The target is a MarR family transcriptional regulator: MKEDSKPYKWPSRTDSLGYMVNWAARLFAREMDEALRPFGLMSGQLPVIFALADGKTRSQRELVNLAAVEQSTMAKTLSRMERDGLIERKPDPNDRRSTTISLSPLMSVRLPEVAAAVAVINARSHTHLSEEEGERLLDLLHWAIKGLAERP

The starting design is a 91-residue minibinder: MRRLSREERLRRIRKFRELLERLKRLVRELLEANPEERPEVEMFFGSLSFFMAGELHRYINSDNFEEIMEELERKLYRKVARFRKRLRRSR

Computed backbone of the complex, before any changes:
Amino acid sequence: MKEDSKPYKWPSRTDSLGYMVNWAARLFAREMDEALRPFGLMSGQLPVIFALADGKTRSQRELVNLAAVEQSTMAKTLSRMERDGLIERKPDPNDRRSTTISLSPLMSVRLPEVAAAVAVINARSHTHLSEEEGERLLDLLHWAIKGLAERP
Amino acid sequence: MRRLSREERLRRIRKFRELLERLKRLVRELLEANPEERPEVEMFFGSLSFFMAGELHRYINSDNFEEIMEELERKLYRKVARFRKRLRRSR
Repeated sequence: MKEDSKPYKWPSRTDSLGYMVNWAARLFAREMDEALRPFGLMSGQLPVIFALADGKTRSQRELVNLAAVEQSTMAKTLSRMERDGLIERKPDPNDRRSTTISLSPLMSVRLPEVAAAVAVINARSHTHLSEEEGERLLDLLHWAIKGLAERP
Repeated sequence: MRRLSREERLRRIRKFRELLERLKRLVRELLEANPEERPEVEMFFGSLSFFMAGELHRYINSDNFEEIMEELERKLYRKVARFRKRLRRSR
């Protein structure tokens, strides 16, 4: 019997992809929230910021599709961002039943600093990864997410 | 860090803008080739735009700006190439 090569001597919570992804997600949220606090932002608002960072205006429906979040979650996020002066809403001139959303002028001016702060956190997550390993991790996460998003 | 002349700062901003415009053309090509993946392609470009704003902020006054821009361009084209490969595999 091979005493030194037992296949699983001790169960570990690090053996589960779901466990590890959720742990990483909690750490990212904590670190991003801290980095974004000086700007009056929360990590949960980043998907909206990413979707508007190219300078386009978009409807709430478009933002739901882009960020892949639930409609009710997006509505709450946008309401808070509007209250905090981070976005602006206007009636859609081509569809009065919807609104168009853009970053506020103040948020647009701040965007470079916000992006630089986010980049610091992302760089810390690569501390123990080569550039290739980090790129590979992103690719693998994409496929894992796709598998979960496709419901039988 | 040395203060830049107005002319040099504007030149550096133009280099960033030109790079972003080249990426925008690649994104347009990706949308045309992958119409069913429009939200993913558009979000990818949004994230690149966000990333580029941060890189400009960090490096606009850098002493080795030209070397940084060369490395940034290589990194961005690598990101696009990996994203394109993922889109092809998804089809």

The binder's second helix lies across a largely nonpolar patch around target Phe50, Leu111 and Ala115, with target Asp54 and Arg58 at its edge. The third helix faces an acidic stretch, target Glu131, Glu135 and Asp139, followed by His142 and Trp143. All structures here are predicted, and the effect of each replacement is judged by computation rather than measured. Residues are the binder's unless assigned to the target.

The first round makes Glu40Ala and Phe50Tyr. Glu40 has no steady target contact, while Phe50 nestles among target Ile49, Phe50, Ala53, Leu111, Val114, Ala115 and Val118. The predicted effect is strongly negative, and the binder can no longer be placed reliably. Burying a hydroxyl in that greasy pocket is the likely cost, though Glu40Ala may contribute.

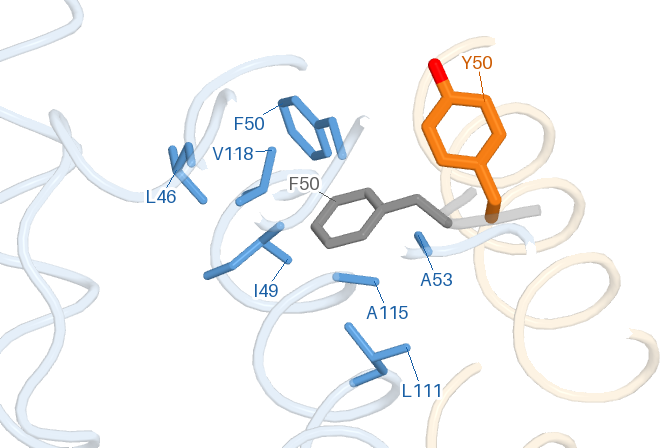
Phe50Tyr near target Ile49, Phe50, Leu111 and Val118, with the old side chain gray, the new one orange and the target blue. Only one of the repeated predictions is pictured each time, with dashes for its possible hydrogen bonds; only those that persist from model to model count as bonds in the text.

Round two tries His57Tyr and Arg86Leu on the starting design. His57 lies against target Pro112, Glu113 and Ala116; Arg86 forms a salt bridge with target Asp139 and leans on His142 and Trp143. The pair ranks better and becomes the running best. Both new residues keep the same neighbours, although the bridge is gone. More nonpolar surface against proline and aromatic rings may help, but neither replacement can take the credit alone.

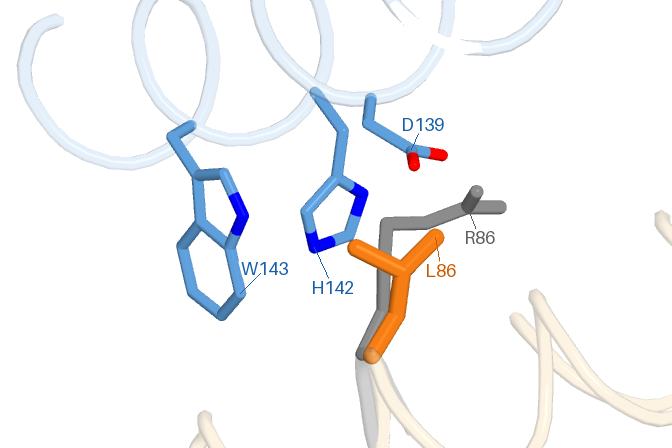
Arg86Leu beside target Asp139, His142 and Trp143.

Next come Arg58Leu, at a residue touching target Ala116, and Leu86Pro, at the leucine just introduced against target Asp139, His142 and Trp143. The result is a large predicted loss, with no dependable binding pose. Proline lacks the amide hydrogen a helix needs, so a disrupted third helix is plausible.

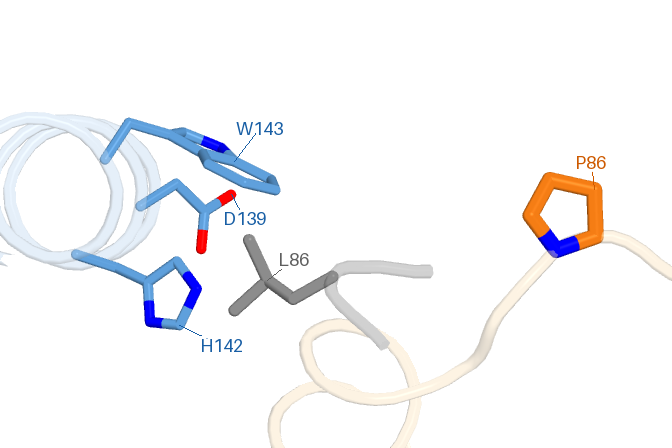
Leu86Pro overlaid on the earlier pose, with target Asp139, His142 and Trp143.

Round four combines Ser49Asp and Arg82Tyr. Ser49 sits against target Ala53 and Asp54, and Arg82 pairs with target Glu135 and Asp139. This ranks far worse. Asp49 brings its negative charge close to target Asp54, while Tyr82 hydrogen-bonds to target Asp139 but cannot form salt bridges. The bridge from Glu42 to target Arg58 also disappears. Both replacements probably fit these acidic surroundings poorly.

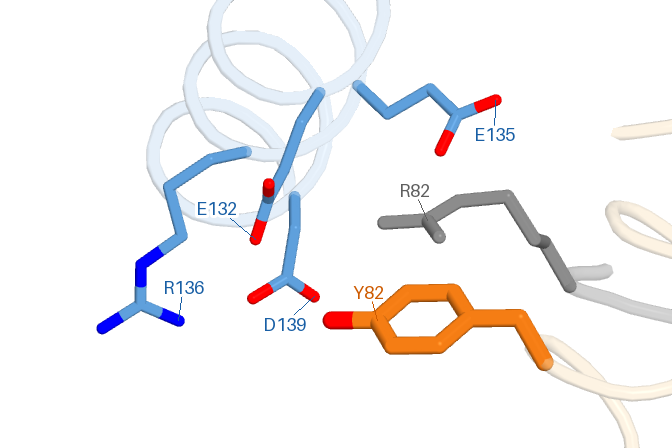
Arg82Tyr near target Glu135, Arg136 and Asp139.

Tyr57Lys and Arg89Glu follow, changing the ring over target Pro112, Glu113 and Ala116 and the arginine resting on target Trp143. Predicted binding is sharply reduced. Lys57 gains a salt bridge with target Glu113 but leaves Ala116, and Glu89 stays against target Trp143. An exposed ion pair may be poor compensation for ring packing, and glutamate may suit the tryptophan less than arginine does.

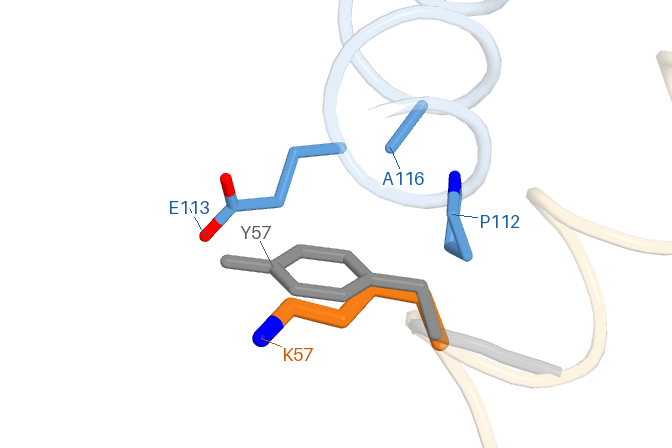
Tyr57Lys with target Pro112, Glu113 and Ala116.

Round six makes Arg9Tyr and Leu30Val in the first helix, where neither residue steadily touches the target. Predicted binding is essentially unchanged. The new side chains also stay clear of the interface, and the running best stands.

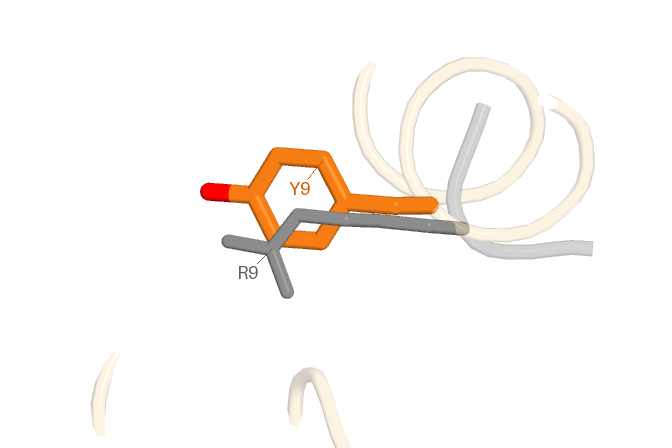
Arg9Tyr, with no target residue close enough to draw.

Arg25Ala and Tyr59His, in the first and second helices, alter residues without lasting target contacts. The variant ranks about the same and is not kept. Neither replacement engages the target, which probably explains the indifference.

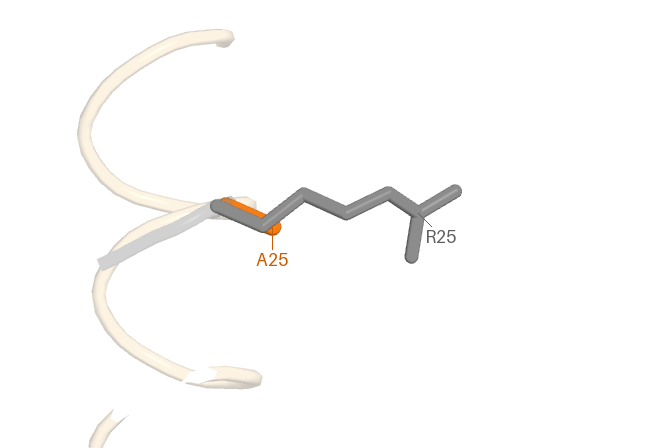
Arg25Ala, with no target residue in range.

Round eight brings Ser47Met, Ala53Lys, Leu56Met and Lys85Glu. Ser47 grazes target Phe50, Ala53 touches target Pro112, and the others have no regular partner. The predicted effect is positive, and all four pass into the running best. Met47 now packs against target Phe50, Lys53 reaches target Leu111 as well as Pro112, and Met56 brushes that proline; Glu85 remains free. Arg82 also gains a hydrogen bond to the backbone of target Glu135, while Leu86 leaves target Asp139. Longer side chains plausibly fill out the rim of the nonpolar patch, though their contributions cannot be separated.

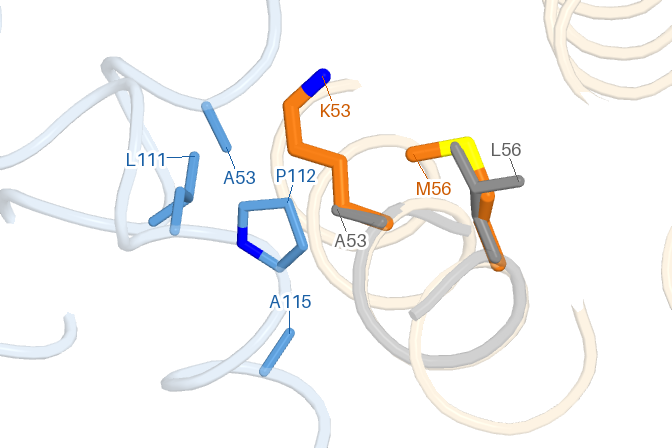
Ala53Lys and Leu56Met near target Ala53, Leu111, Pro112 and Ala115.

Round nine tests Pro39Glu, Tyr57His, Arg84Leu and Leu86Phe. Pro39 contacts target Asn65 and Leu66, Tyr57 covers target Pro112, Glu113 and Ala116, Arg84 has no stable partner, and Leu86 meets target His142 and Trp143. The combination ranks worse. Glu39 hydrogen-bonds to target Asn65 but loses Leu66, and Phe86 loses target Trp143. His57 keeps the same neighbours and Leu84 gains none. Thinner nonpolar packing at both ends of the site may be responsible.

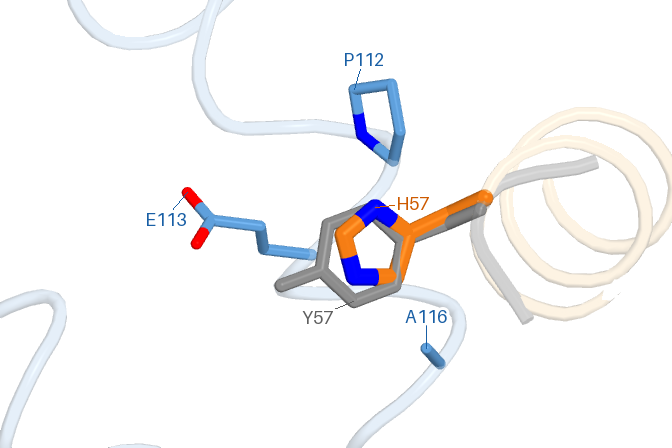
Tyr57His against target Pro112, Glu113 and Ala116.

Leu31Ala is then paired with Tyr59His, at positions that do not consistently meet the target. There is no clear predicted gain or loss, and neither is retained. Both new residues stay off the interface, and small additions elsewhere, such as Phe51 touching target Val118, bring no evident benefit.

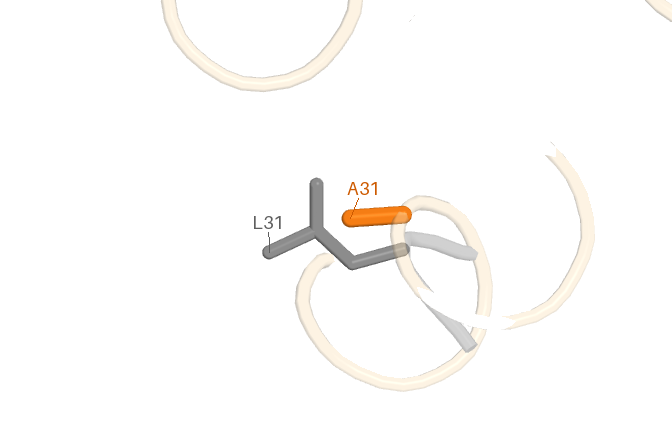
Leu31Ala, with no target residue near enough to show.

Round eleven makes Glu42Met, Gly46Trp, Tyr57Asn and Arg78Asn. Glu42 bridges to target Arg58, Gly46 skims target Phe50 and Ala53, Tyr57 lies over target Pro112, Glu113 and Ala116, and Arg78 pairs with target Glu131 and Glu135. The predicted loss is large, and no convincing pose emerges. Tryptophan may not fit where glycine lets the helix approach closely, but losing the charged partners or the tyrosine ring could matter as much.

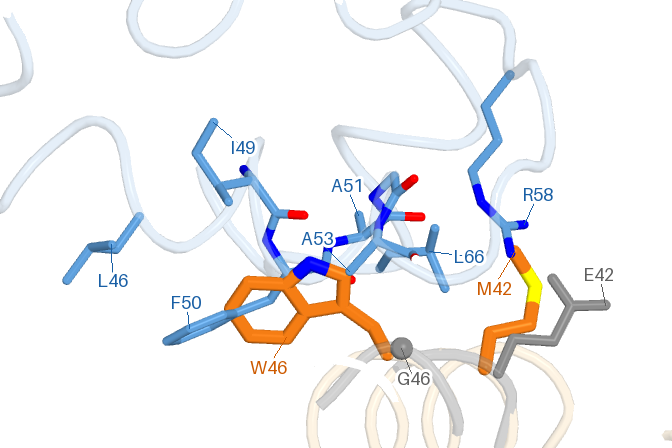
Glu42Met and Gly46Trp overlaid on the earlier pose, near target Phe50, Ala53, Arg58 and Leu66.

In round twelve, Arg22Lys changes a residue away from the interface, and Ser49Ile one against target Ala53 and Asp54. The predicted effect is neutral, so the running best is retained. Ile49 keeps both neighbours, while the binder's Phe50 loses touch with target Ala53. This position apparently has room for a moderately larger, uncharged side chain without rewarding it.

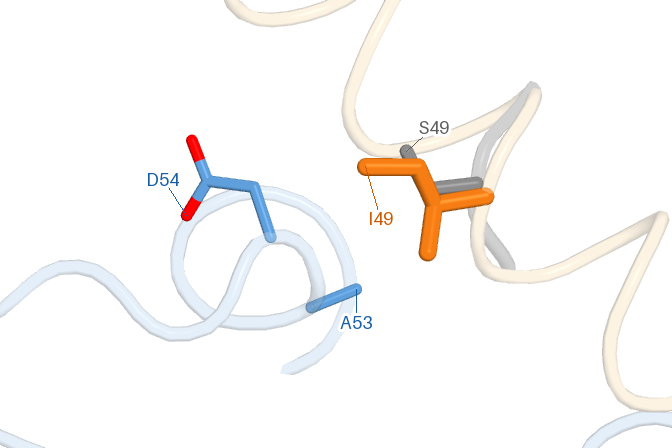
Ser49Ile beside target Ala53 and Asp54.

Gly46Arg, Phe50Gln, Tyr57His and Arg82Lys come next. They alter the glycine close to target Phe50 and Ala53, the pocket phenylalanine, the ring on target Pro112, and the arginine holding target Glu135 and Asp139. The design ranks much worse and finds no reliable placement. A polar glutamine in the pocket and crowding at position 46 are both reasonable suspects.

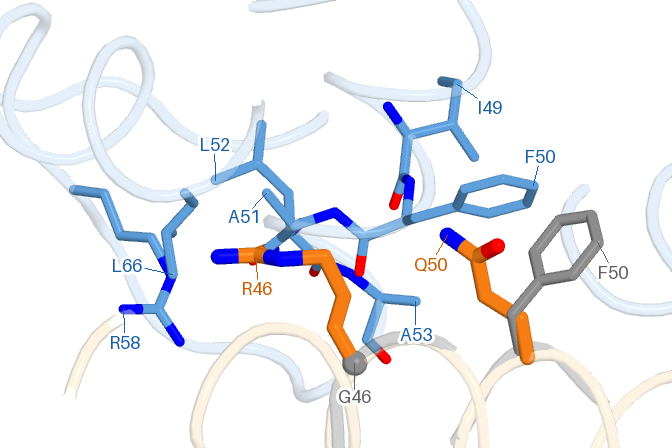
Phe50Gln and Gly46Arg overlaid on the earlier pose, with target Ile49, Phe50, Ala53 and Arg58.

Round fourteen pairs Phe50Tyr, in the nonpolar pocket, with Leu86Val, against target His142 and Trp143. Predicted binding is greatly reduced. Val86 retains both neighbours, but Tyr50 loses target Ala53, Val114 and Val118. Together with the first round, this suggests that the pocket cannot comfortably take the hydroxyl, although the tyrosine is never tested alone.

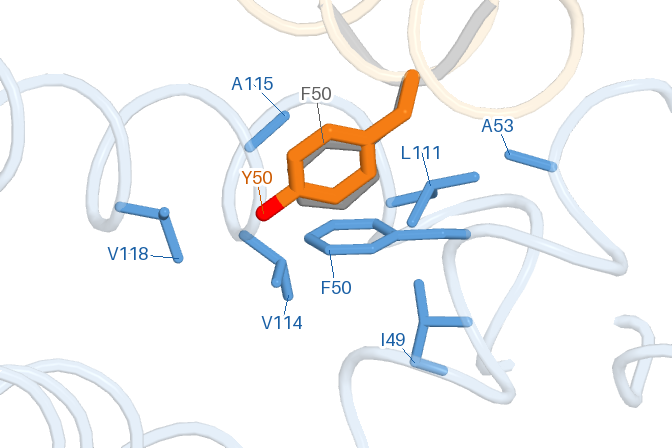
Phe50Tyr among target Ile49, Phe50, Ala53, Leu111, Val114, Ala115 and Val118.

Arg82Tyr and Leu86Arg make up round fifteen. Arg82 grips the backbone of target Glu135 and the charge of Asp139, while Leu86 rests on target His142 and Trp143. The outcome is a predicted loss. Tyr82 only brushes target Glu135, and Arg86 touches target His142 alone, without recovering its original salt bridge. Moving the positive charge one helical turn apparently does not replace these interactions.

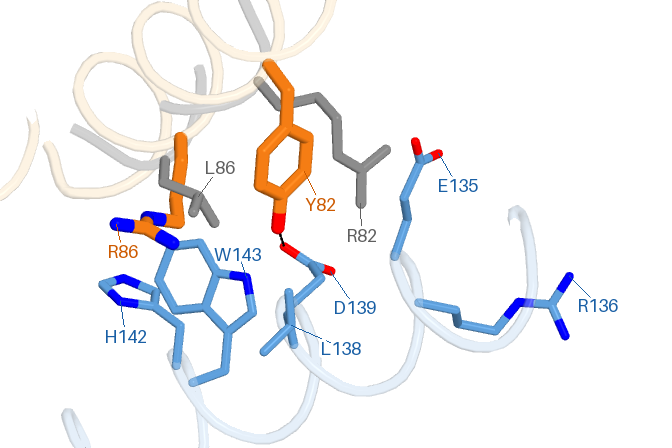
Leu86Arg and Arg82Tyr near target Glu135, Asp139, His142 and Trp143.

Round sixteen combines Glu42Leu, Phe50Leu, Tyr57Phe and Arg82Asn. The old residues bridge to target Arg58, fill the pocket, cover target Pro112, and hold target Glu135 and Asp139, respectively. The predicted effect is strongly negative. Leu42 trades its bridge for contact with target Leu66, Leu50 reaches only target Phe50, Leu111 and Ala115, and Asn82 lets go entirely. Phe57 preserves the tyrosine's contacts, so an underfilled pocket and lost ion pairs are the likelier causes.

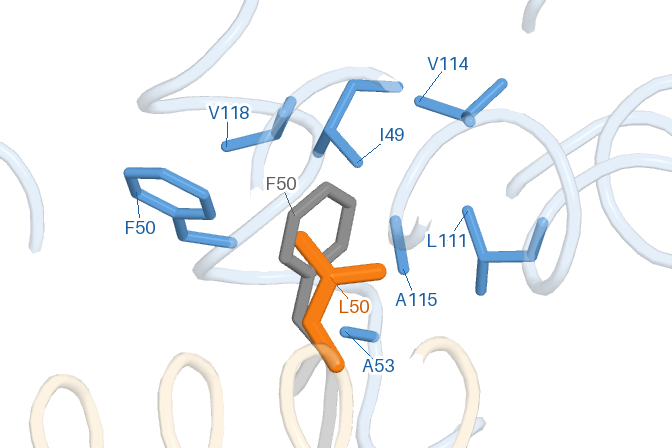
Phe50Leu with target Ile49, Phe50, Leu111, Ala115 and Val118.

Round seventeen introduces Glu42Lys, at the partner of target Arg58, and Ser49Phe, beside target Ala53 and Asp54. It ranks worse. Lys42 touches target Leu66 instead of bridging, Phe49 keeps only target Asp54, and Phe45 loses its contact with that aspartate. The charge reversal probably hurts, and the bulky ring may disturb nearby packing.

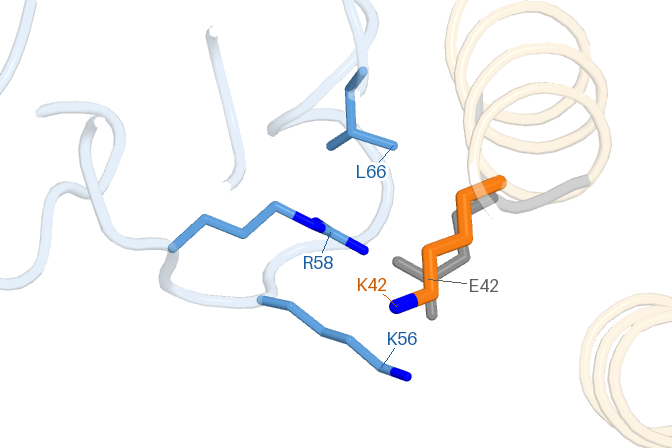
Glu42Lys near target Lys56, Arg58 and Leu66.

The best design overall is the one from round eight, carrying Ser47Met, Ala53Lys, Leu56Met, His57Tyr, Lys85Glu and Arg86Leu. It ranks better than the start, and its interface is confidently predicted.

Its sequence is: MRRLSREERLRRIRKFRELLERLKRLVRELLEANPEERPEVEMFFGMLSFFMKGEMYRYINSDNFEEIMEELERKLYRKVARFRELLRRSR

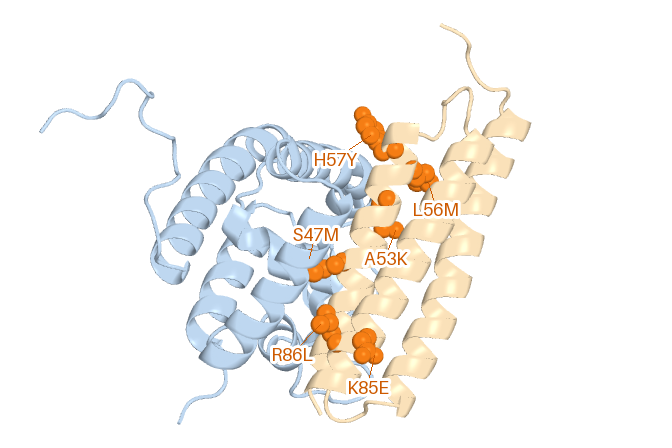
The final complex, with the target pale blue, the binder pale orange and side chains differing from the start as orange spheres.

The predictions favor a nonpolar centre with matched charges around it, with the caution that replacements were always tested in groups. Phe50 fills the pocket, and every variant with tyrosine, glutamine or leucine there ranks far worse. Around it, the favored design has Pro39 and Met43 against target Leu66, Met47 on target Phe50, and the long Lys53 and aromatic Tyr57 over target Pro112. Position 46 seems best left as glycine, and position 49 accepts serine or isoleucine.

At the edges, the predictions favor acidic Glu42 opposite target Arg58, Arg78 and Arg82 along the target's acidic stretch, and Leu86 and Arg89 against target Trp143. They argue against polar groups in the pocket, bulk at position 46, negative charge beside target Asp54 and proline within the third helix. The replacements tried in the first helix, away from the target, bring no predicted benefit.